Side-chain changes in a minibinder against a bacterial DUF2164 protein

The target was a bacterial DUF2164 domain-containing protein, possibly a single domain of it, and the site was a mostly helical surface mixing hydrophobic and charged side chains. The binder had 75 residues. All structures and outcomes were computed, so every effect on binding is a prediction rather than a measurement.

Target sequence: MHPQTRIKLSDEPRQRILDELVKLYHTEFDEELSAFQAERILEFFLRALGPPVYNQAIADAKAYVAARIEDLDAEFYEPEDRQ

Starting binder: MSKEEAIDEFLKELREFLDKKVSEIYKEYEKQVEESGLSEEEVEKIKKHLKIFERLNKLIIGSRIDELGEFLKSQ

Here is the predicted structure of the unmutated complex.
């Protein structure tokens, strides 16, 4: 399978996101999610929708970061002794 | 400007850049739903979920950028 196609969340951020999903559906959309329903929705997101967006954004960000680092080295380079 | 201050500015710009990229992607998904042939009621329901998922993507990506920032500053 694709072990790197799924966004990884440690347990504490995962539970906080689940709680936020329940809250958002109630507050924003007047829908009540059970904890089980929120879990299923998050699992779907992490398998189906999250990874393509995450990977595309990270690939663009890597190019962006590399270019900015080269600019910073050119503007702020000061030779120093090794520490 | 210190390297740490330069890193902070860079990460702020990166977050803004990524916020825009995620929004663009979810607007494209929204367009596909609108062009799907589903009823306006069904389209509106799916668009609510897409807005939630957009927020989730931004939160997760932001957390990973924060981790990158701490790593870069520890060098």
């Amino acid at each position: 399978m694709h072990p790197q196609t799924r966004i990884k969340l440690s347990d504490e951020p995962r539970q906080r996101i689940l709680d936020e999903l329940v809250k958002l559906y109630h507050t924003e959309f007047d829908e009540e999610l059970s904890a089980f329903q929120a879990e299923r929705i998050l699992e779907f997101f992490l398998r189906a929708l999250g990874p393509p967006v995450y990977n595309q954004a990270i690939a663009d960000a890597k190019a962006y970061v590399a270019a900015r680092i080269e600019d910073l080295d050119a503007e702020f380079y000061e030779p120093e002794d090794r520490q | 400007m210190s390297k740490e201050e330069a890193i902070d500015e860079f990460l702020k710009e990166l977050r803004e850049f990524l916020d825009k990229k995620v929004s663009e992607i979810y607007k494209e998904y929204e367009k596909q739903v609108e062009e799907s042939g589903l009823s306006e009621e069904e389209v509106e329901k799916i668009k609510k979920h897409l807005k939630i998922f957009e927020r989730l993507n931004k939160l997760i990506i932001g957390s990973r950028i924060d981790e990158l920032g701490e790593f870069l500053k520890s060098q």

Each candidate was made from, and compared with, the best design so far, called the parent. Changed residues are the binder's, and the partners they touched are the target's.

The first candidate carried F53H/N57A, both in the binder's second helix. The starting design could not be placed reliably on the target, so neither old residue had known partners. Predicted binding was about unchanged. Placement stayed uncertain, and the parent was kept.

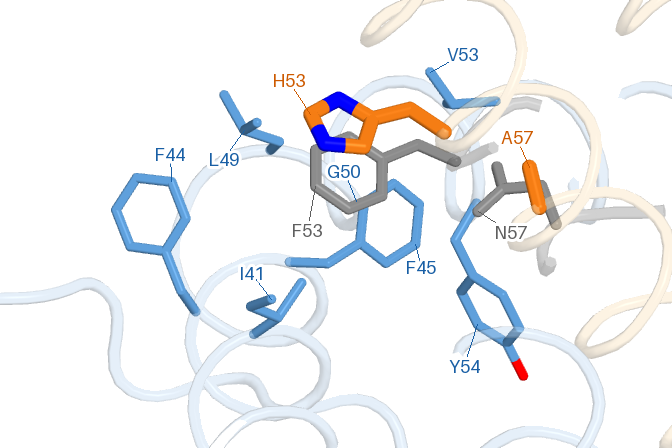
F53H/N57A near target Phe45, Leu49 and Tyr54, with old side chains gray, new ones orange and target residues blue. Here and below, any dashes link polar atoms that lie close in one sampled model; the discussion ignores those that don't recur across predictions.

L14E/N57Y/I61K changed one position in the first helix and two in the second, none with established contacts. This candidate was predicted to engage the target less strongly than the parent and was dropped. It too lacked a dependable placement, leaving no contacts to explain the result.

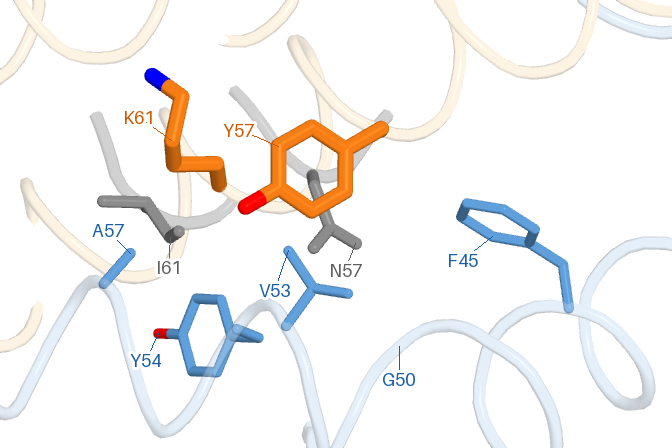
N57Y/I61K with target Phe45, Val53, Tyr54 and Ala57.

F17W/K48L/L56Y introduced two aromatics and a leucine where partners were still unknown. The set was roughly neutral for predicted binding and was not kept. It did settle on the target, with Trp17 against Asp60, Leu48 against Leu24 and Glu28, and Tyr56 among Leu9, Ile17, Leu42 and Leu46. Why these contacts brought no gain was unclear.

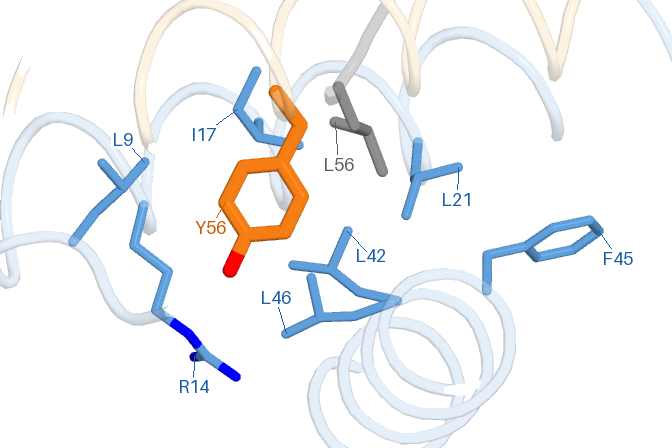
L56Y with target Leu9, Ile17, Leu42 and Leu46.

V22A/K45F shortened a first-helix side chain and made a second-helix lysine aromatic, again without known partners. It left predicted binding about as it was. No reliable placement emerged, and the parent stayed.

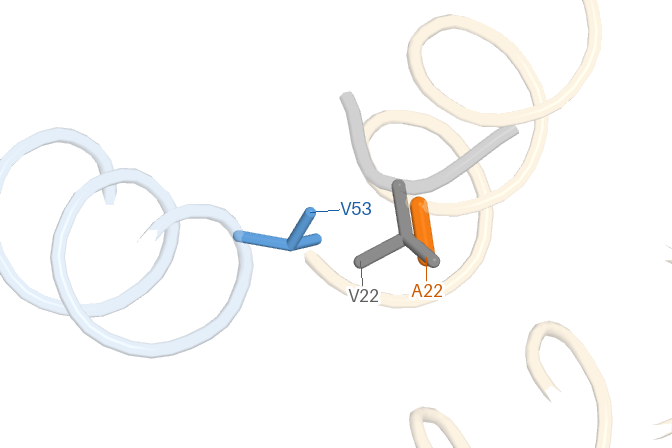
V22A beside target Val53.

K45Y/H49M/S63Y replaced three polar second-helix residues, also without known partners. The predicted effect was a large improvement, and this became the parent. Tyr45 lay on target Phe29, and Met49 on Tyr25 and Phe29. Tyr63 covered Pro13, Arg16 and Ile17 and hydrogen-bonded to Arg16. Burying nonpolar surface at two well-separated points probably anchored the helix, though no change could be credited alone.

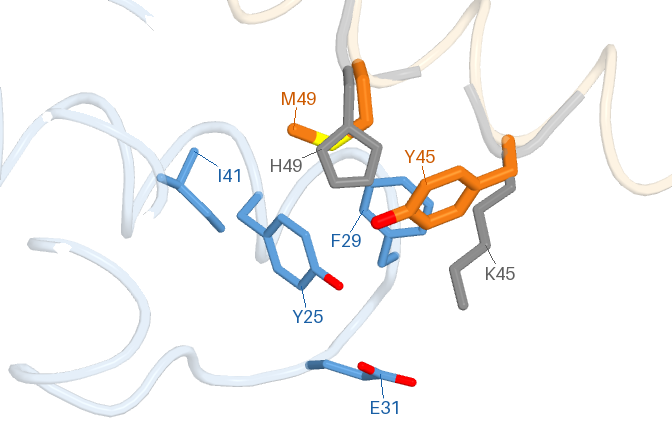
H49M/K45Y with target Tyr25, Phe29, Glu31 and Ile41.

M49P/L56V/Y63D altered two of those residues, along with Leu56, which touched target Leu21 and Phe45. The candidate was expected to attach less firmly and was dropped. Pro49 met Leu24 and Tyr25 but not Phe29, Val56 exchanged Leu21 for Leu9 and Ile17, and Asp63 found no lasting partner. New polar contacts formed elsewhere, but binder Lys48 and Lys51 lost their bonds to target Glu28. Proline may have distorted the helix, while aspartate could not replace the ring's packing.

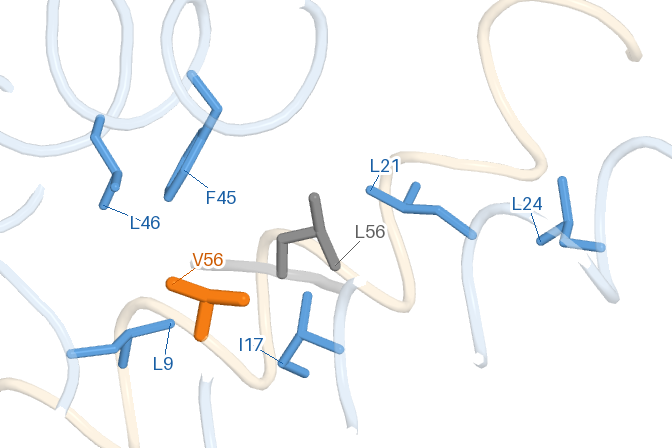
L56V with target Leu9, Ile17, Leu21 and Phe45.

L18V/F53H changed Leu18, which touched target Ala57 and Ala61, and Phe53, which touched Ile41, Phe44, Phe45 and Leu49. Predicted binding improved, and both changes were carried forward. Val18 kept Ala61, and His53 kept Phe45 and Leu49. Binder Ile52 also gained Phe29, and Ile60 gained Tyr54, so the smaller side chains may have let the helices seat better. F53H had shown no benefit earlier, alongside N57A in an unplaced design.

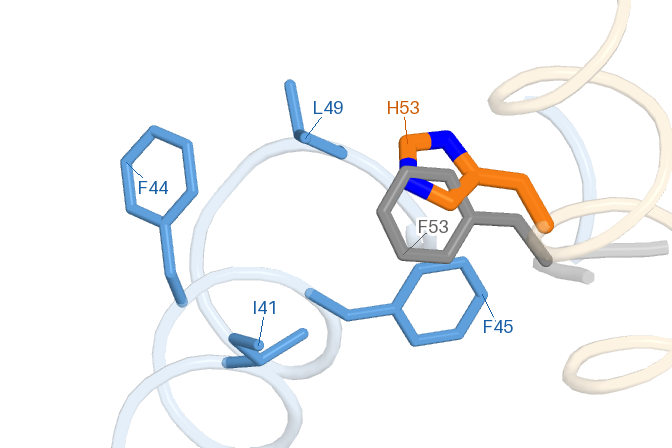
F53H with target Ile41, Phe44, Phe45 and Leu49.

E9Q/E28Q/E40K/I61L replaced three binder glutamates without lasting partners, plus Ile61, which touched target Tyr54. The candidate was predicted to engage more strongly and became the parent. Leu61 reached Tyr54, Ala57 and Ile58, although binder Val18 lost its packing on Ala61 and Ile60 lost Ile17. Leucine's shape may have fitted better. The other new residues stayed off the interface, but removing negative charge could also have helped against this acidic target.

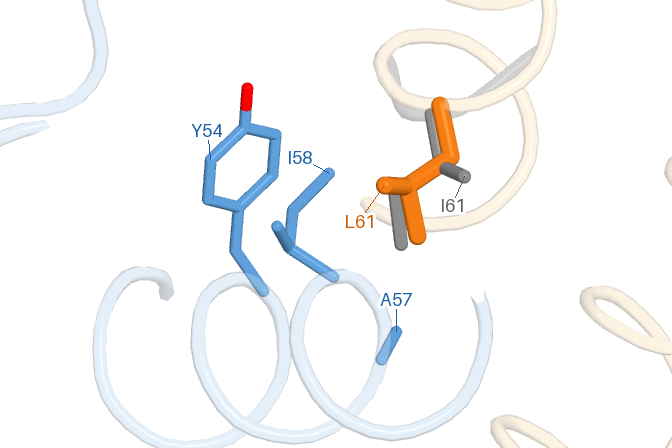
I61L with target Tyr54, Ala57 and Ile58.

Y26S/R64W changed Tyr26, which rested on target Val53, and Arg64, which lay against Tyr54 and hydrogen-bonded to it and to the Lys8 backbone. The pair was strongly unfavorable for predicted binding and was discarded. The binder could no longer be placed reliably. Tryptophan probably could not reproduce arginine's hydrogen bonds, and serine offered little to cover Val53.

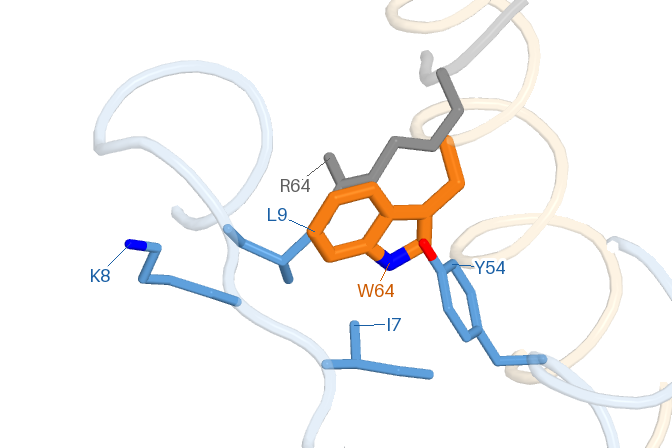
R64W with target Ile7, Lys8, Leu9 and Tyr54.

L14M/F17A/R55Q/L59I involved both helices. Leu14 touched target Ala61 and Tyr64, and Phe17 touched Asp60 and Tyr64. Arg55 lay on Leu24 and formed a salt bridge with Glu20, which Leu59 also touched. The set greatly weakened predicted binding and was dropped. Placement became uncertain, plausibly because both an aromatic ring and a charge pair were removed.

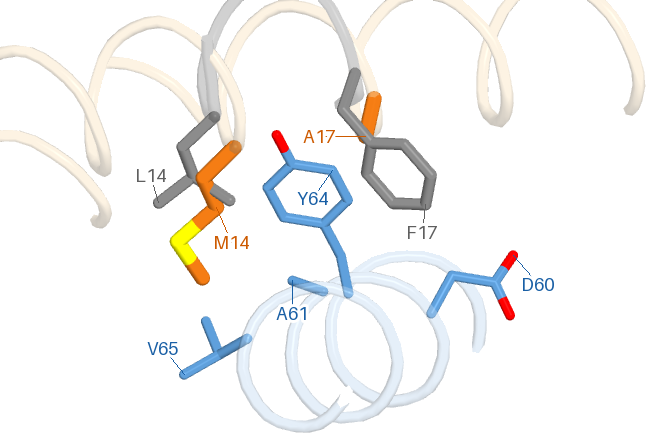
L14M/F17A with target Asp60, Ala61, Tyr64 and Val65.

K48R/L61K changed Leu61 and Lys48, the latter lying on target Glu28 and Phe29 and hydrogen-bonding to the Glu28 backbone. Predicted engagement was much reduced, and the parent stayed. No dependable placement remained. A charge against the largely nonpolar Tyr54, Ala57 and Ile58 seemed the likelier cause, and the earlier candidate with Lys61 had also fared worse, though neither isolated it.

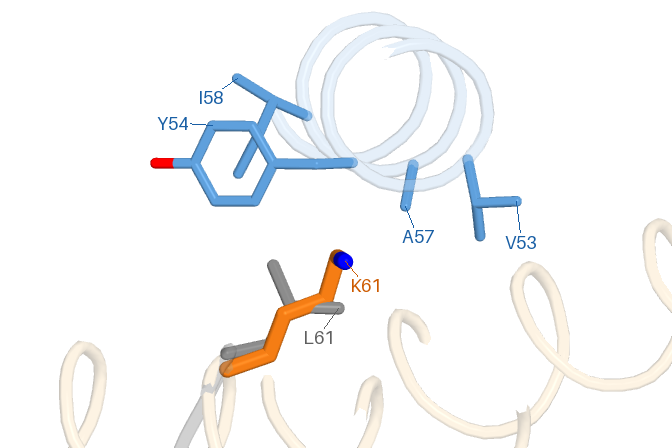
L61K with target Val53, Tyr54, Ala57 and Ile58.

Y29L/L61I replaced Tyr29, which rested on target Val53, and returned position 61 to isoleucine. The candidate was expected to attach less firmly and was not kept. Leu29 only grazed Val53, and Ile61 held just Tyr54. Binder Val18 regained Ala61, but Asn57 lost its hydrogen bond to the Gly50 backbone. This was consistent with leucine suiting position 61, though the missing ring could also have mattered.

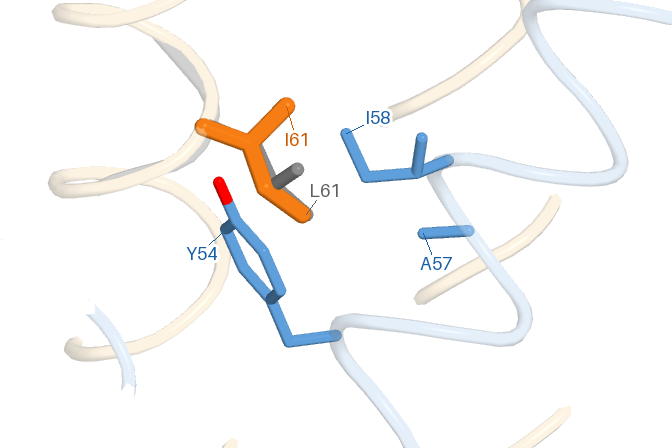
L61I with target Tyr54, Ala57 and Ile58.

F17I/L56F/N57Q/R64A changed Phe17, Leu56 and Arg64, whose partners were as before, and Asn57, which sat among target Phe45, Val53 and Tyr54 while bonding to the Gly50 backbone. Predicted binding was severely impaired, and the candidate was dropped. Its placement was unresolved. Larger residues may have crowded the center of the interface, while alanine removed Arg64's hydrogen bonds.

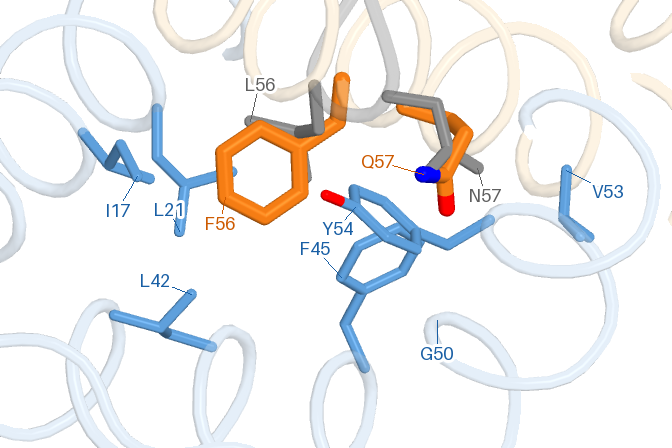
N57Q/L56F with target Leu21, Phe45, Gly50 and Tyr54.

In V18L/R55Y/I60T/Y63E, the old Val18 only brushed target Ala57 and Ala61, and Arg55 paired with Glu20. Ile60 nestled among Ile7, Leu9, Phe45 and Tyr54, and Tyr63 covered Pro13, Arg16 and Ile17. The candidate was predicted to engage far less strongly and was discarded. It had no reliable placement, perhaps because polar residues now faced hydrophobic patches and the salt bridge was gone.

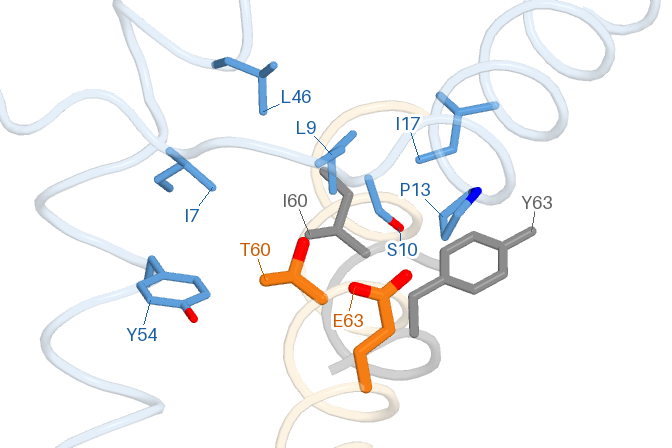
I60T/Y63E with target Ile7, Leu9, Pro13, Ile17 and Tyr54.

E13Y/F17V/N57W/L59R changed Glu13, which grazed target Tyr64, along with Phe17 on Asp60 and Tyr64, Asn57 by Gly50, and Leu59 on Glu20. The set was strongly unfavorable for predicted binding and was dropped. The model could not settle the complex. Tryptophan was probably too bulky for asparagine's place, and any pairing of Arg59 with Glu20 did not compensate.

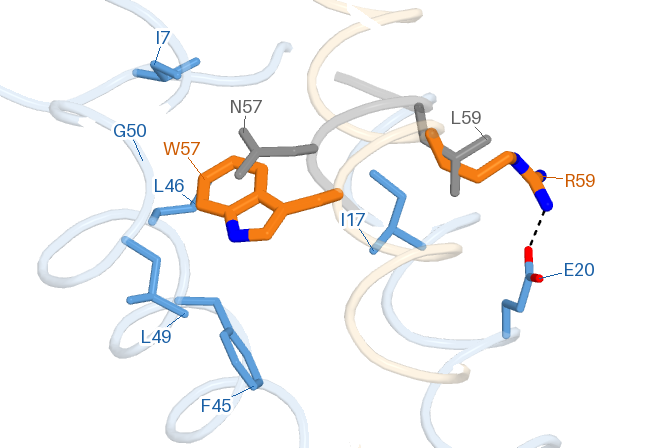
N57W/L59R with target Glu20, Phe45, Leu49 and Gly50.

F17E/Y45L/N57M/Y63E revisited Phe17, Asn57 and Tyr63, and changed Tyr45, which lay on target Phe29. It greatly weakened predicted binding, and the parent stayed. The binder was still placed, with Glu17 on Tyr64, Leu45 on Phe29, and Glu63 touching Pro13 and forming a salt bridge with Arg16. Met57 filled asparagine's place without its hydrogen bond, and binder Lys48 lost its backbone bond too. The new charge pair apparently could not offset these losses and the removal of the rings.

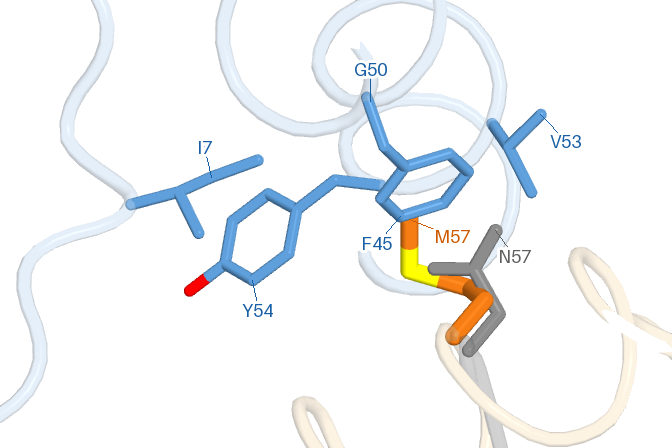
N57M with target Phe45, Gly50, Val53 and Tyr54.

K21M/Y45H/I52L/L61A changed Lys21 on target Asp60, Tyr45 on Phe29, Ile52 among Leu24, Tyr25, Glu28 and Phe29, and Leu61 by Tyr54. Predicted engagement was much reduced, and the candidate was dropped. Its position on the target was uncertain. Alanine probably left a gap at position 61, though the other changes may have contributed.

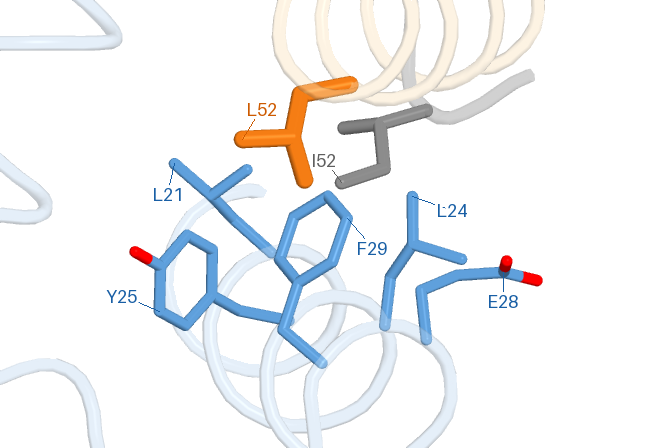
I52L with target Leu24, Tyr25, Glu28 and Phe29.

F17G/V22A/Y45F/L59I changed Phe17, Tyr45 and Leu59, with partners as before, and Val22, which brushed target Val53 and Ala57. The candidate was expected to attach far less firmly and was not kept. No trustworthy placement remained. Glycine, which removes the ring and destabilizes helices, was the likeliest cause among otherwise conservative changes.

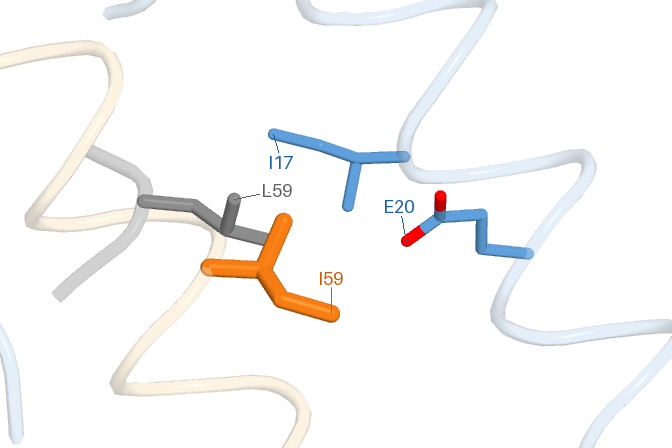
L59I with target Ile17 and Glu20.

The best design overall was the eighth candidate, carrying E9Q/L18V/E28Q/E40K/K45Y/H49M/F53H/I61L/S63Y. It was predicted to bind far better than the start, with a confidently modeled interface.

Final binder: MSKEEAIDQFLKELREFVDKKVSEIYKQYEKQVEESGLSKEEVEYIKKMLKIHERLNKLILGYRIDELGEFLKSQ

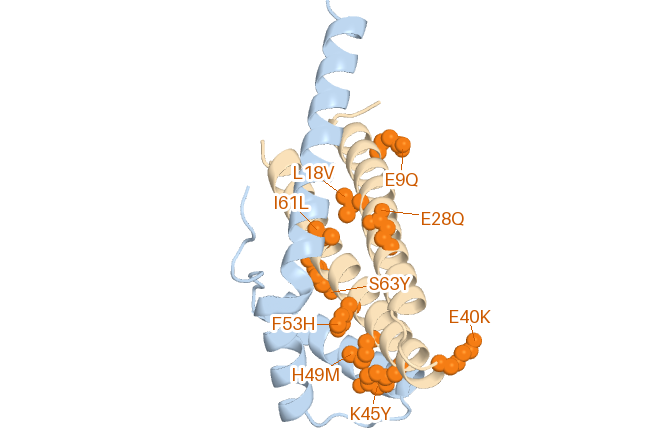
The final complex, with the target pale blue, the binder pale orange and side chains differing from the start as orange spheres.

The predictions favored a second helix with hydrophobic anchors along its length: Tyr45, Met49 and Ile52 around target Tyr25 and Phe29, His53 and Leu56 on Phe45, Ile60 by Ile7 and Leu9, Leu61 by Tyr54 and Ile58, and Tyr63 over Pro13 and Ile17. Polar support came from binder Lys48 and Lys51 at target Glu28, Arg55 at Glu20, and compact Asn57 and long Arg64 bonding to the target backbone. On the first helix, the models favored Leu14 and Phe17 against target Tyr64, and Tyr26 and Tyr29 against Val53. They disfavored candidates with proline or glycine in the helices, lysine at 61, an acid at 63, larger residues at 57, or no ring at 17, although each was tested only alongside other changes.